# Mutating a nanobody against a bacterial carrier domain

The target is a carrier domain-containing protein from Pseudomonadota: MSSIEEVKGILDATLSLGGRAKRFDRDTALLGALPELDSMAVVSVLTACEERFGFIIEDDEVSGETFATLGSLADFVDGKINEL

The starting binder is a 125-residue nanobody: EVQLVESGGGVVQPGGSLRLSCAASGFIISKDIMYWYRQAAGIERELIAYILSSGRTYYVDSVKGRFTISRDNSENTMYLQMNSLRAEDTGLYYCARIEFRLSFSGKFGDIQYHWGQGTLVTVSS

Predicted complex (target, then binder):
């Protein structure tokens, strides 16, 4: 089971991408490539993930590499879902 | 003090090769994501490649197969090998470190870019 399509939706809505996330794939770079993903946005994206999927994120579970690509973020979310 | 110093830029003909270096001090490059960007005149700086702490590499489509990122951890230096250069590759090339700090419980995120001064690559006949 993969969260990737829902994560694309969260990114699109939270960062106001206007549908651009539909073209993303697992290798699409986020941190460093997507200017909309700024300091405030990372908190908003993680908050939206918690609300959508019902898990709790601890500070030591997330790093910059979590946001490296769409794939890395989706894998993080999948891991959290599987812990429920 | 974090410092990044790019070198190796120059003038080459189309089809030529260059190897850029990014010497880092003030942090250990193998523990962070390290990036290469380039900036052509009148255009915003664009990401072209990066290397994760694991050593896994990523490239944008326009350079994939032509550019290779690597690092020498004993020298704390990252490299960009550029082959089959084209006129469109002309620009200032920057290495970057993105420092990511998060206290999710405290609703605090901070993303800070550390840049070098850039090294100029000119591809012209």
């Amino acid at each position: 089971m993969s969260s990737i399509e829902e994560v694309k939706g969260i990114l699109d809505a939270t960062l106001s991408l206007g549908g651009r996330a539909k073209r993303f794939d697992r290798d699409t770079a986020l941190l460093g490539a997507l200017p909309e993903l700024d300091s405030m946005a990372v908190v908003s994206v993680l908050t939206a993930c918690e609300e959508r999927f019902g898990f709790i994120i601890e500070d030591d579970e997330v790093s910059g590499e979590t946001f490296a690509t769409l794939g890395s973020l989706a894998d993080f979310v999948d891991g959290k879902i599987n812990e429920l | 003090e974090v410092q990044l110093v790019e070198s190796g830029g120059g003038v080459v003909q189309p089809g030529g090769s260059l190897r850029l270096s990014c010497a880092a001090s003030g942090f250990i490059i193998s523990k962070d994501i390290m990036y290469w960007y380039r900036q052509a005149a009148g255009i915003e700086r664009e990401l072209i490649a990066y290397i994760l702490s694991s050593g896994r590499t990523y490239y944008v489509d326009s350079v994939k197969g032509r550019f290779t990122i690597s690092r020498d951890n004993s020298e704390n230096t990252m490299y960009l090998q550029m082959n089959s250069l084209r006129a469109e590759d002309t620009g200032l090339y920057y290495c970057a470190r993105i420092e990511f700090r998060l206290s999710f419980s405290g609703k605090f995120g901070d993303i800070q870019y550390h840049w070098g001064q850039g090294t100029l690559v000119t591809v012209s006949s």

The site spans a target loop around L31 and G32, a helix bearing S39, V42, V43 and L46, and a stretch from I57 to T69 that includes the acidic D59 and E65.

All structures and binding effects here are model predictions, and experiments might show something different. Each step mutates the parent, meaning the best design so far. Numbering is sequential along each chain, and residues belong to the binder unless marked as the target's.

## Step 1: I98L, F100V, G109I, Y113Q

Q: In CDR3, I98 touches target L31, F100 lies against target V42, V62, S63, G64 and F67, G109 grazes the target helix, and Y113 meets target G32. What would you expect these mutations to do to binding?

A: Probably weaken it greatly. I109 gains packing and a backbone hydrogen bond on the helix, but V100 reaches only target G64, and contacts with the target loop thin out. These losses may outweigh the gain.

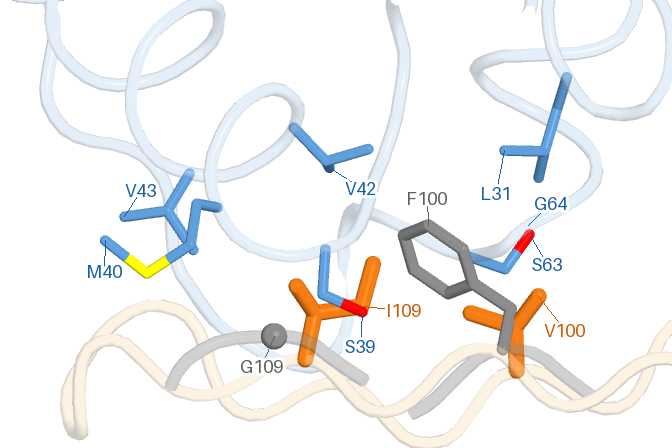
F100V and G109I near target S39, V42 and G64, with old side chains gray, new ones orange and target residues blue. Only one of the repeated predictions is pictured each time, with dashes for its possible hydrogen bonds; the description keeps to bonds found in a majority of the models.

## Step 2: G109A

Q: G109 only brushes target S39, V42 and V43. What happens to binding if we go with alanine?

A: It is predicted to improve, and this variant becomes the parent. A109 rests against target S39 and V42, so its methyl group likely fills a small gap beside the helix.

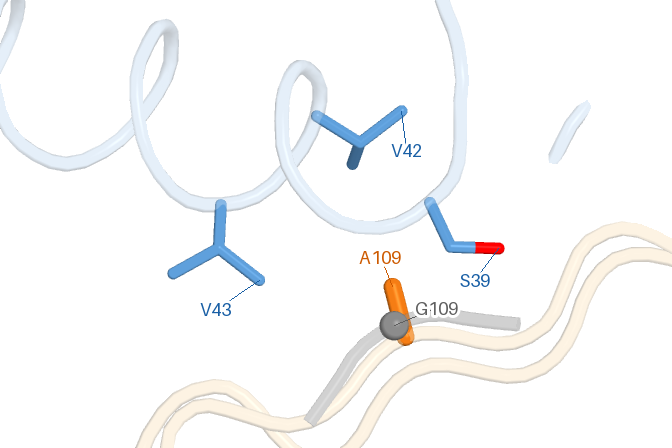
G109A beside target S39, V42 and V43.

## Step 3: S105R

Q: S105 in CDR3 hydrogen-bonds to target D59 through both backbone and side chain. Could arginine weaken the interaction?

A: Unlikely; predicted binding stays similar, and the parent is kept. R105 retains the backbone bond, forms a salt bridge with target E50 and bonds to the backbone of target I57. These gains may just offset losing the serine hydroxyl and Y113's loop contact.

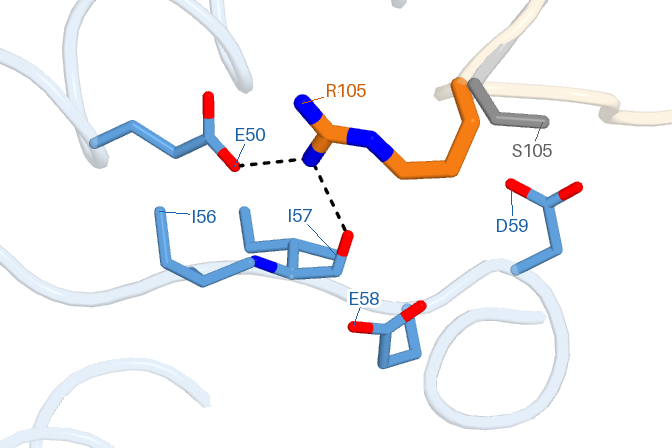
S105R near target E50, I57 and D59.

## Step 4: Y35H, S53M, S103K, Y113D

Q: Y35 in CDR1 bonds to the backbone of target L31 and, like Y113, touches target G32. S53 in CDR2 hydrogen-bonds to target E65, and S103 skims target D59. Will the target be bound less tightly after these mutations?

A: Yes, less tightly in the model. H35 keeps its hydrogen bond, but neither it nor D113 holds target G32, and M53 trades a side-chain bond for packing. Either loss could contribute.

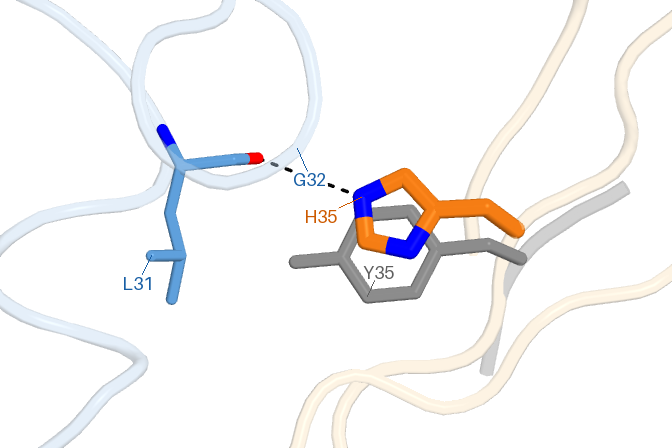
Y35H beside target L31 and G32.

## Step 5: F100M

Q: F100 sits among target V42, V62, S63, G64 and F67. Does binding rise with methionine there?

A: No, it is predicted to fall. M100 loses target V62 and S63, and nearby L102 slips off target L46. A flexible, unbranched chain may fit this largely nonpolar patch less snugly than the ring.

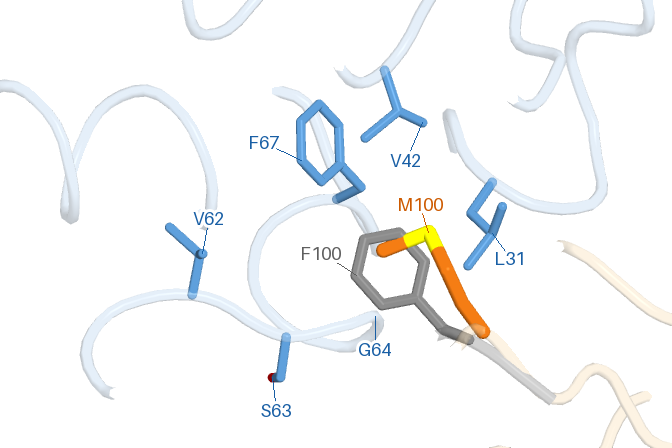
F100M among target V42, V62, S63 and F67.

## Step 6: S53Y, F104L, I111T, Y113P

Q: In CDR3, F104 covers target V43, L46, T47, E50 and I57, and I111 meets target L31, D38 and S39. S53 bonds to target E65, and Y113 touches target G32. Is this variant a stronger or weaker binder than the parent?

A: Far weaker, by prediction. L104 covers less of the helix, T111 leaves target D38, P113 has no lasting contact, and S105 releases target D59. The damage is probably spread along CDR3.

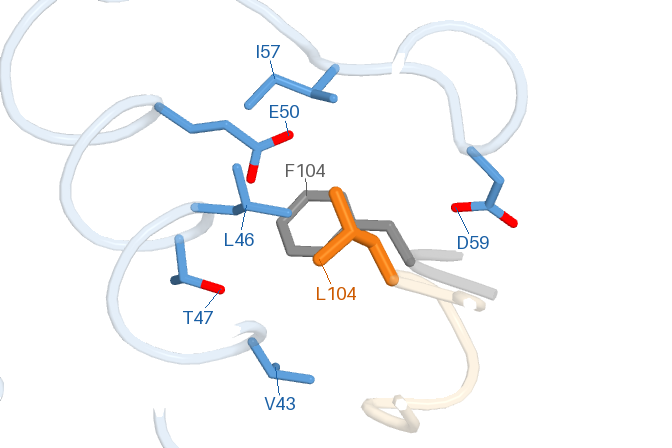
F104L near target V43, L46, T47 and E50.

## Step 7: F104W

Q: F104 lies between the target helix and target I57, with its backbone bonded to target D59. What, if anything, would you expect tryptophan to do to binding?

A: Probably nothing; it is modelled as about equal, so the parent stays. W104 keeps those contacts and adds hydrogen bonds to target E50 and the backbone of target I57. The larger ring seems to fit, but its new bonds may merely replace bonds to water.

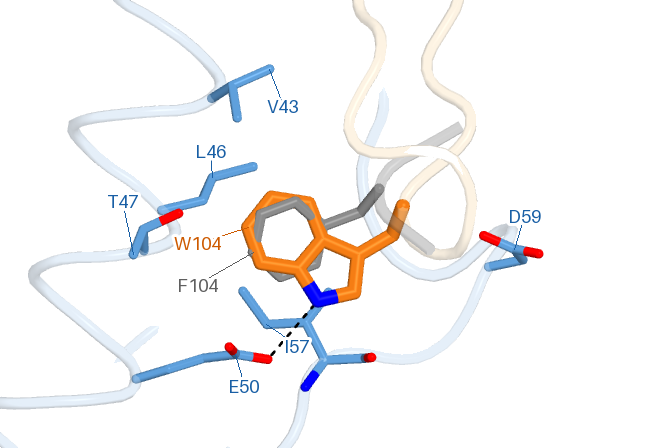
F104W near target L46, E50, I57 and D59.

## Step 8: Y58F, F100Y, S105E, D110Q

Q: Y58 in CDR2 touches target T69, F100 occupies the patch around target F67, S105 bonds to target D59, and D110 hardly reaches target S39. What happens to binding with these mutations?

A: Predicted binding gets much weaker. Y100 loses target V42, V62 and F67, and E105 puts a negative charge beside target D59. A hydroxyl in a greasy patch and charge repulsion are both plausible causes.

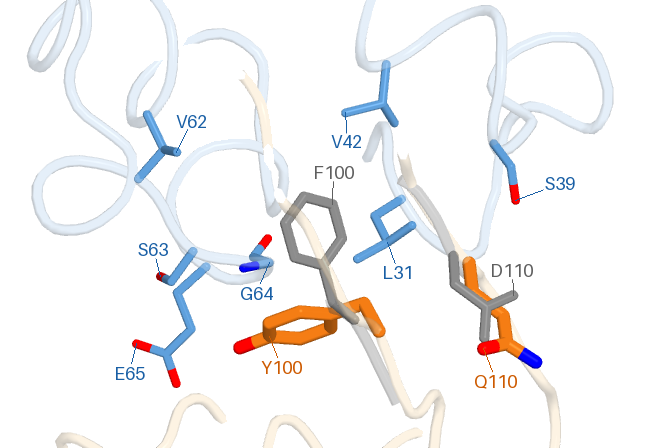
F100Y and D110Q near target S39, V42, S63 and G64.

## Step 9: A109S

Q: A109 nestles against target S39 and V42. Could serine weaken the interaction?

A: Yes, it is expected to. S109 still touches target V42 and hydrogen-bonds to the backbone of target S39, but that bond may not repay the cost of burying a hydroxyl.

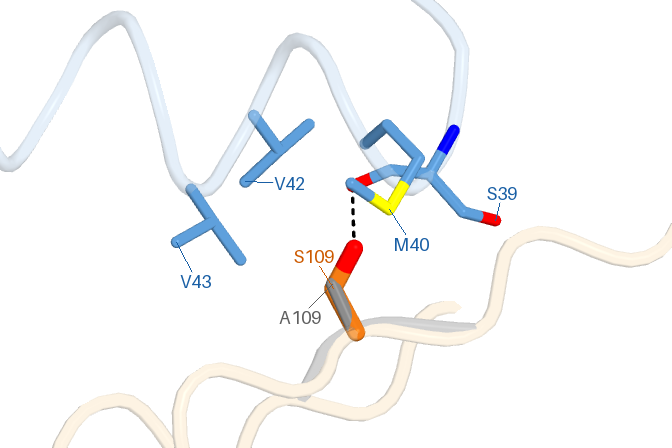
A109S beside target S39 and V42.

## Step 10: Y58F, S105A, A109G, D110N

Q: Y58 touches target T69, S105 bonds to target D59, A109 rests on the helix, and D110 grazes target S39. Will the target be held less tightly afterward?

A: Yes, the model holds it less tightly. F58 adds contact with target D27, but A105 loses the side-chain bond and G109 gives up its packing. Undoing step 2 likely explains at least part of the decline.

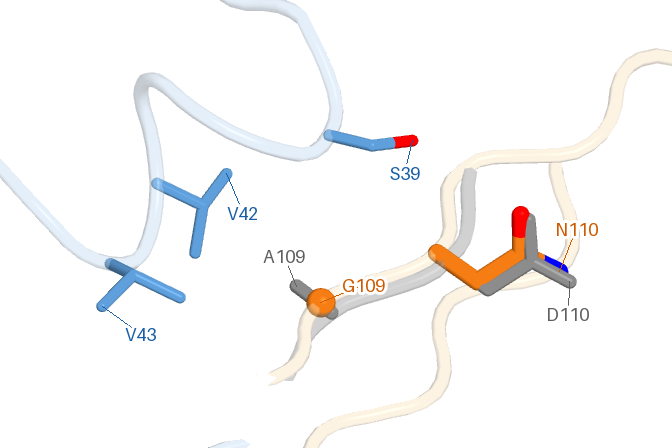
A109G and D110N near target S39, V42 and V43.

## Step 11: F104L

Q: F104 spans target V43, L46, T47, E50 and I57. Does binding rise when leucine is the only mutation?

A: No, computed binding falls. L104 misses target T47 and E50, S105 loses its bonds to target D59, and K107 leaves target V43. In this setting, the ring may help hold its neighbours in place.

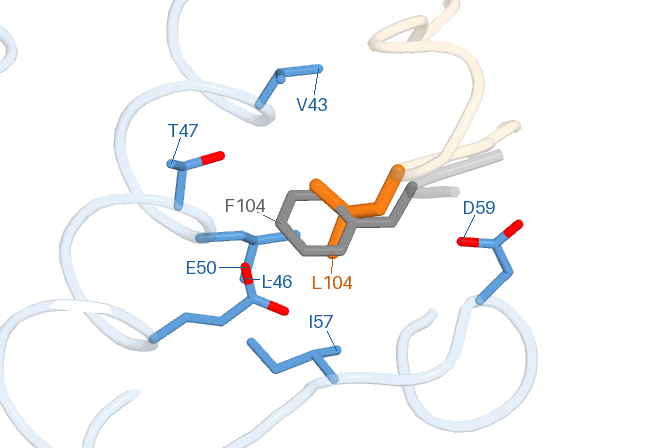
F104L among target V43, T47, E50 and D59.

## Step 12: I98L

Q: I98 leans on target L31. Is the leucine variant a stronger or weaker binder than the parent?

A: Weaker, as modelled. L98 still touches target L31, and L52 even gains target A68, so the contacts do not explain the result.

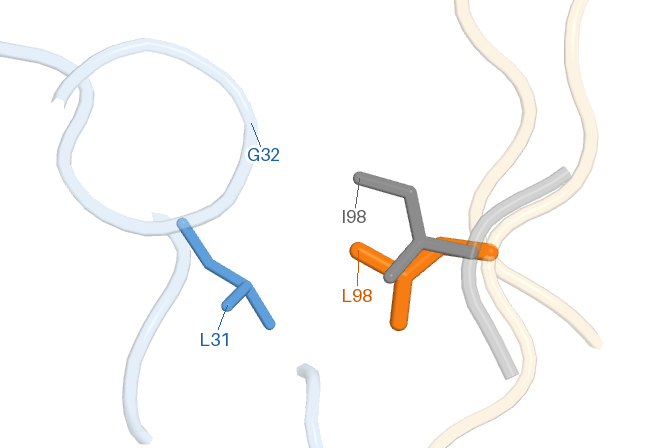
I98L beside target L31 and G32.

## Step 13: Y35F, Y50I, F104M, D110H

Q: Y35 bonds to the backbone of target L31, Y50 in CDR2 touches target A29, F104 covers the helix, and D110 skims target S39. What would you expect of binding here?

A: Probably little change, and the parent stays. F35 loses the hydrogen bond, while I50 and M104 touch less. New modelled contacts may compensate, including a salt bridge from K64 to target D27 and a bond from Y113 to the backbone of target G32.

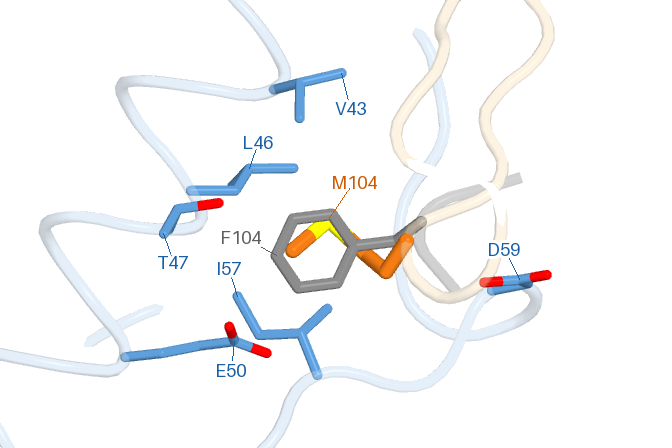
F104M near target L46, I57 and D59.

## Step 14: S53G, S103N, I111L, Y113S

Q: S53 bonds to target E65, S103 brushes target D59, I111 meets target L31, D38 and S39, and Y113 touches target G32. What happens to binding if we make these mutations?

A: It is predicted to weaken. G53 keeps only its backbone bond, L111 exchanges target L31 for V42, and S113 makes no stable contact. A looser grip on the target loop and target E65 is a possible reason.

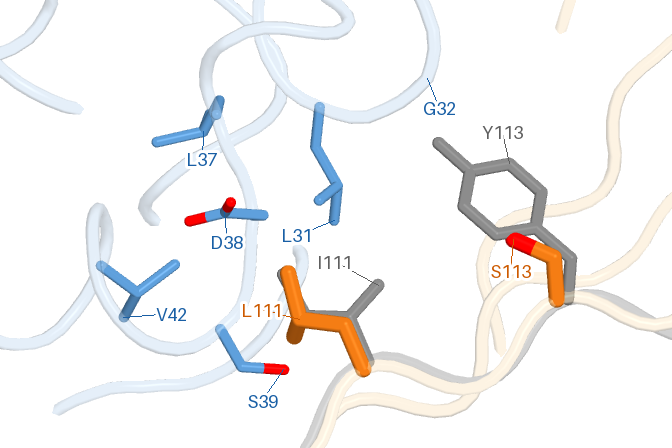
I111L and Y113S near target L31, G32, S39 and V42.

## Step 15: L102I, S103R, F104L, K107L

Q: L102 touches target L46 and V62, S103 grazes target D59, F104 covers the helix, and K107 meets target V43. Could these mutations weaken the interaction?

A: Unlikely; it is computed to stay similar, and the parent is retained. I102 and L104 touch less, while L107 keeps target V43. Unlike with F104L alone, S105 keeps its bonds to target D59, so the accompanying mutations may cushion the loss of the ring.

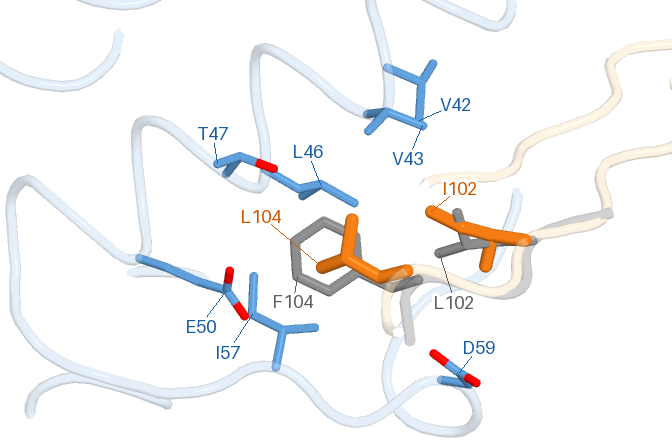
F104L and L102I near target V42, L46, I57 and D59.

## Step 16: I33A, F100L, F108T, Y113R

Q: I33 in CDR1 touches target E65, F100 fills the patch around target F67, F108 skims target V43, and Y113 rests on target G32. Will the target be bound less tightly after these mutations?

A: No, more tightly by prediction, and this becomes the parent. A33 adds a backbone bond to target E65, L100 keeps target V42, S63 and F67, and R113 bonds to the backbone of target L31 as Y35 lets go of it. T108 remains peripheral.

CDR2 also resettles: Y50 bonds to the backbone of target D27 and, with L52, takes over target T69 from Y58. The binder may sit better overall, but no single mutation can be credited.

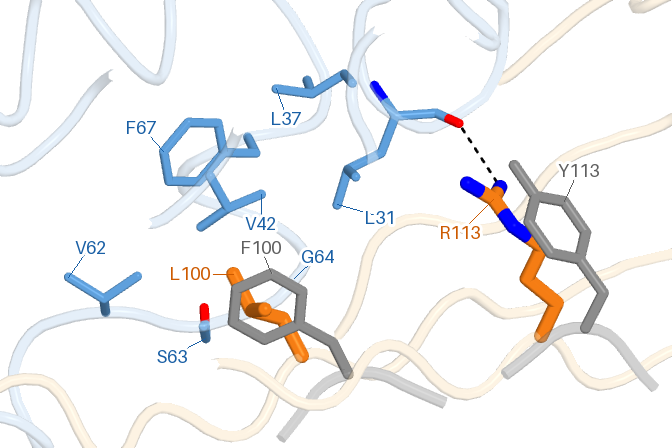
F100L and Y113R near target L31, V42, S63 and F67.

## Step 17: R56D, Y58W, L100W, S103D

Q: R56 in CDR2 forms a salt bridge with target D27, which Y58 also touches. L100 meets target V42, S63 and F67, and S103 lies near target D59. Does binding rise after these mutations?

A: No, predicted binding falls sharply. The salt bridge disappears, D103 faces the like charge of target D59, and A33 and Y50 lose their new hydrogen bonds. W100 touches more of the target, but the added acids and bulk may unseat the binder.

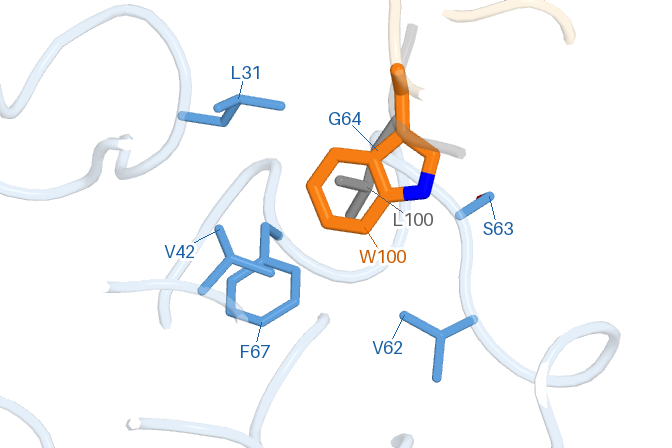
L100W among target L31, V42, G64 and F67.

## Step 18: D32Y

Q: D32 in CDR1 makes only glancing contact with target E65. Is the tyrosine variant a stronger or weaker binder than the parent?

A: Much weaker in the model. Y32 itself still hardly reaches the target. Y35 loses target G32 and Y50 loses target D27 and A29, while CDR3 gains contacts. The effect seems indirect, perhaps through the shape of CDR1.

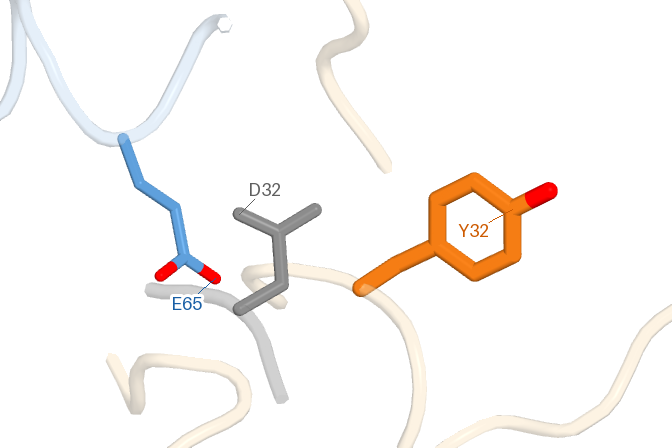
D32Y near target E65.

## Step 19: K31R, L102Y, S105H, A109M

Q: In this parent, K31 grazes target E65 and S105 grazes target D59. L102 touches target L46, D59 and V62, and A109 rests on target S39 and V42. What would you expect these mutations to do to binding?

A: Probably weaken it. Y102 keeps only target D59, H105 loses contact, M109 packs less, and F104 comes away from target V43, L46 and T47. The larger side chains may push CDR3 off the helix.

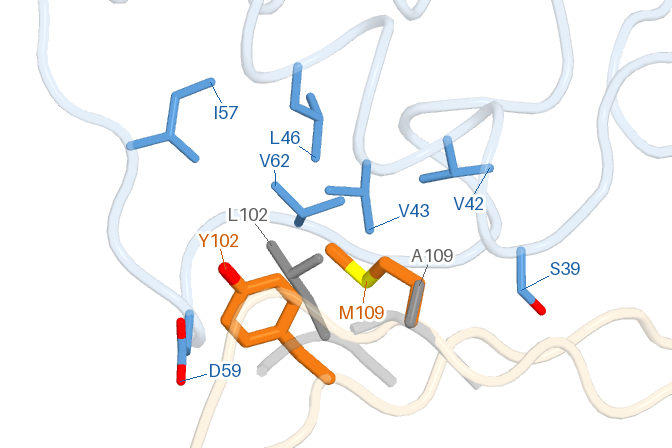
A109M and L102Y near target S39, V42, L46 and D59.

## The resulting design

The best design comes from step 16 and carries I33A, F100L, F108T, G109A and Y113R. It is predicted to bind far better than the start, with a confidently modelled interface.

Its sequence is: EVQLVESGGGVVQPGGSLRLSCAASGFIISKDAMYWYRQAAGIERELIAYILSSGRTYYVDSVKGRFTISRDNSENTMYLQMNSLRAEDTGLYYCARIELRLSFSGKTADIQRHWGQGTLVTVSS

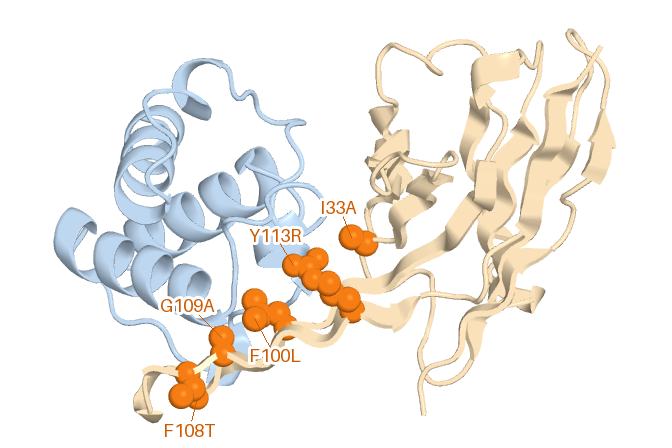
The whole complex, with the target pale blue, the binder pale orange and side chains that differ from the start as orange spheres.

## What this target wants from a binder

The predictions favor a CDR3 that lays well-fitted nonpolar side chains over target V42, V43, L46, V62 and F67. At binder position 109, alanine beats both glycine and serine. Position 104 suits phenylalanine or tryptophan, with leucine or methionine breaking even only alongside other mutations. Position 100 suits phenylalanine or, in the best combination, leucine. I98 is preferred to leucine against target L31, and L102 and I111 complete the packing.

Around that core, the favored design uses polar anchors: A33 and S53 to target E65, Y50 and R56 to target D27, Y37 and R113 to the target loop's backbone, and the F104 backbone to target D59.

The predictions argue against methionine at 100 and tyrosine at 32, even though the latter scarcely meets the target. Less directly, from combined mutations, they also discourage acidic residues near target D27 or D59, bulky residues at 109, tyrosine at 102, and side chains at 113 that lose touch with the target loop.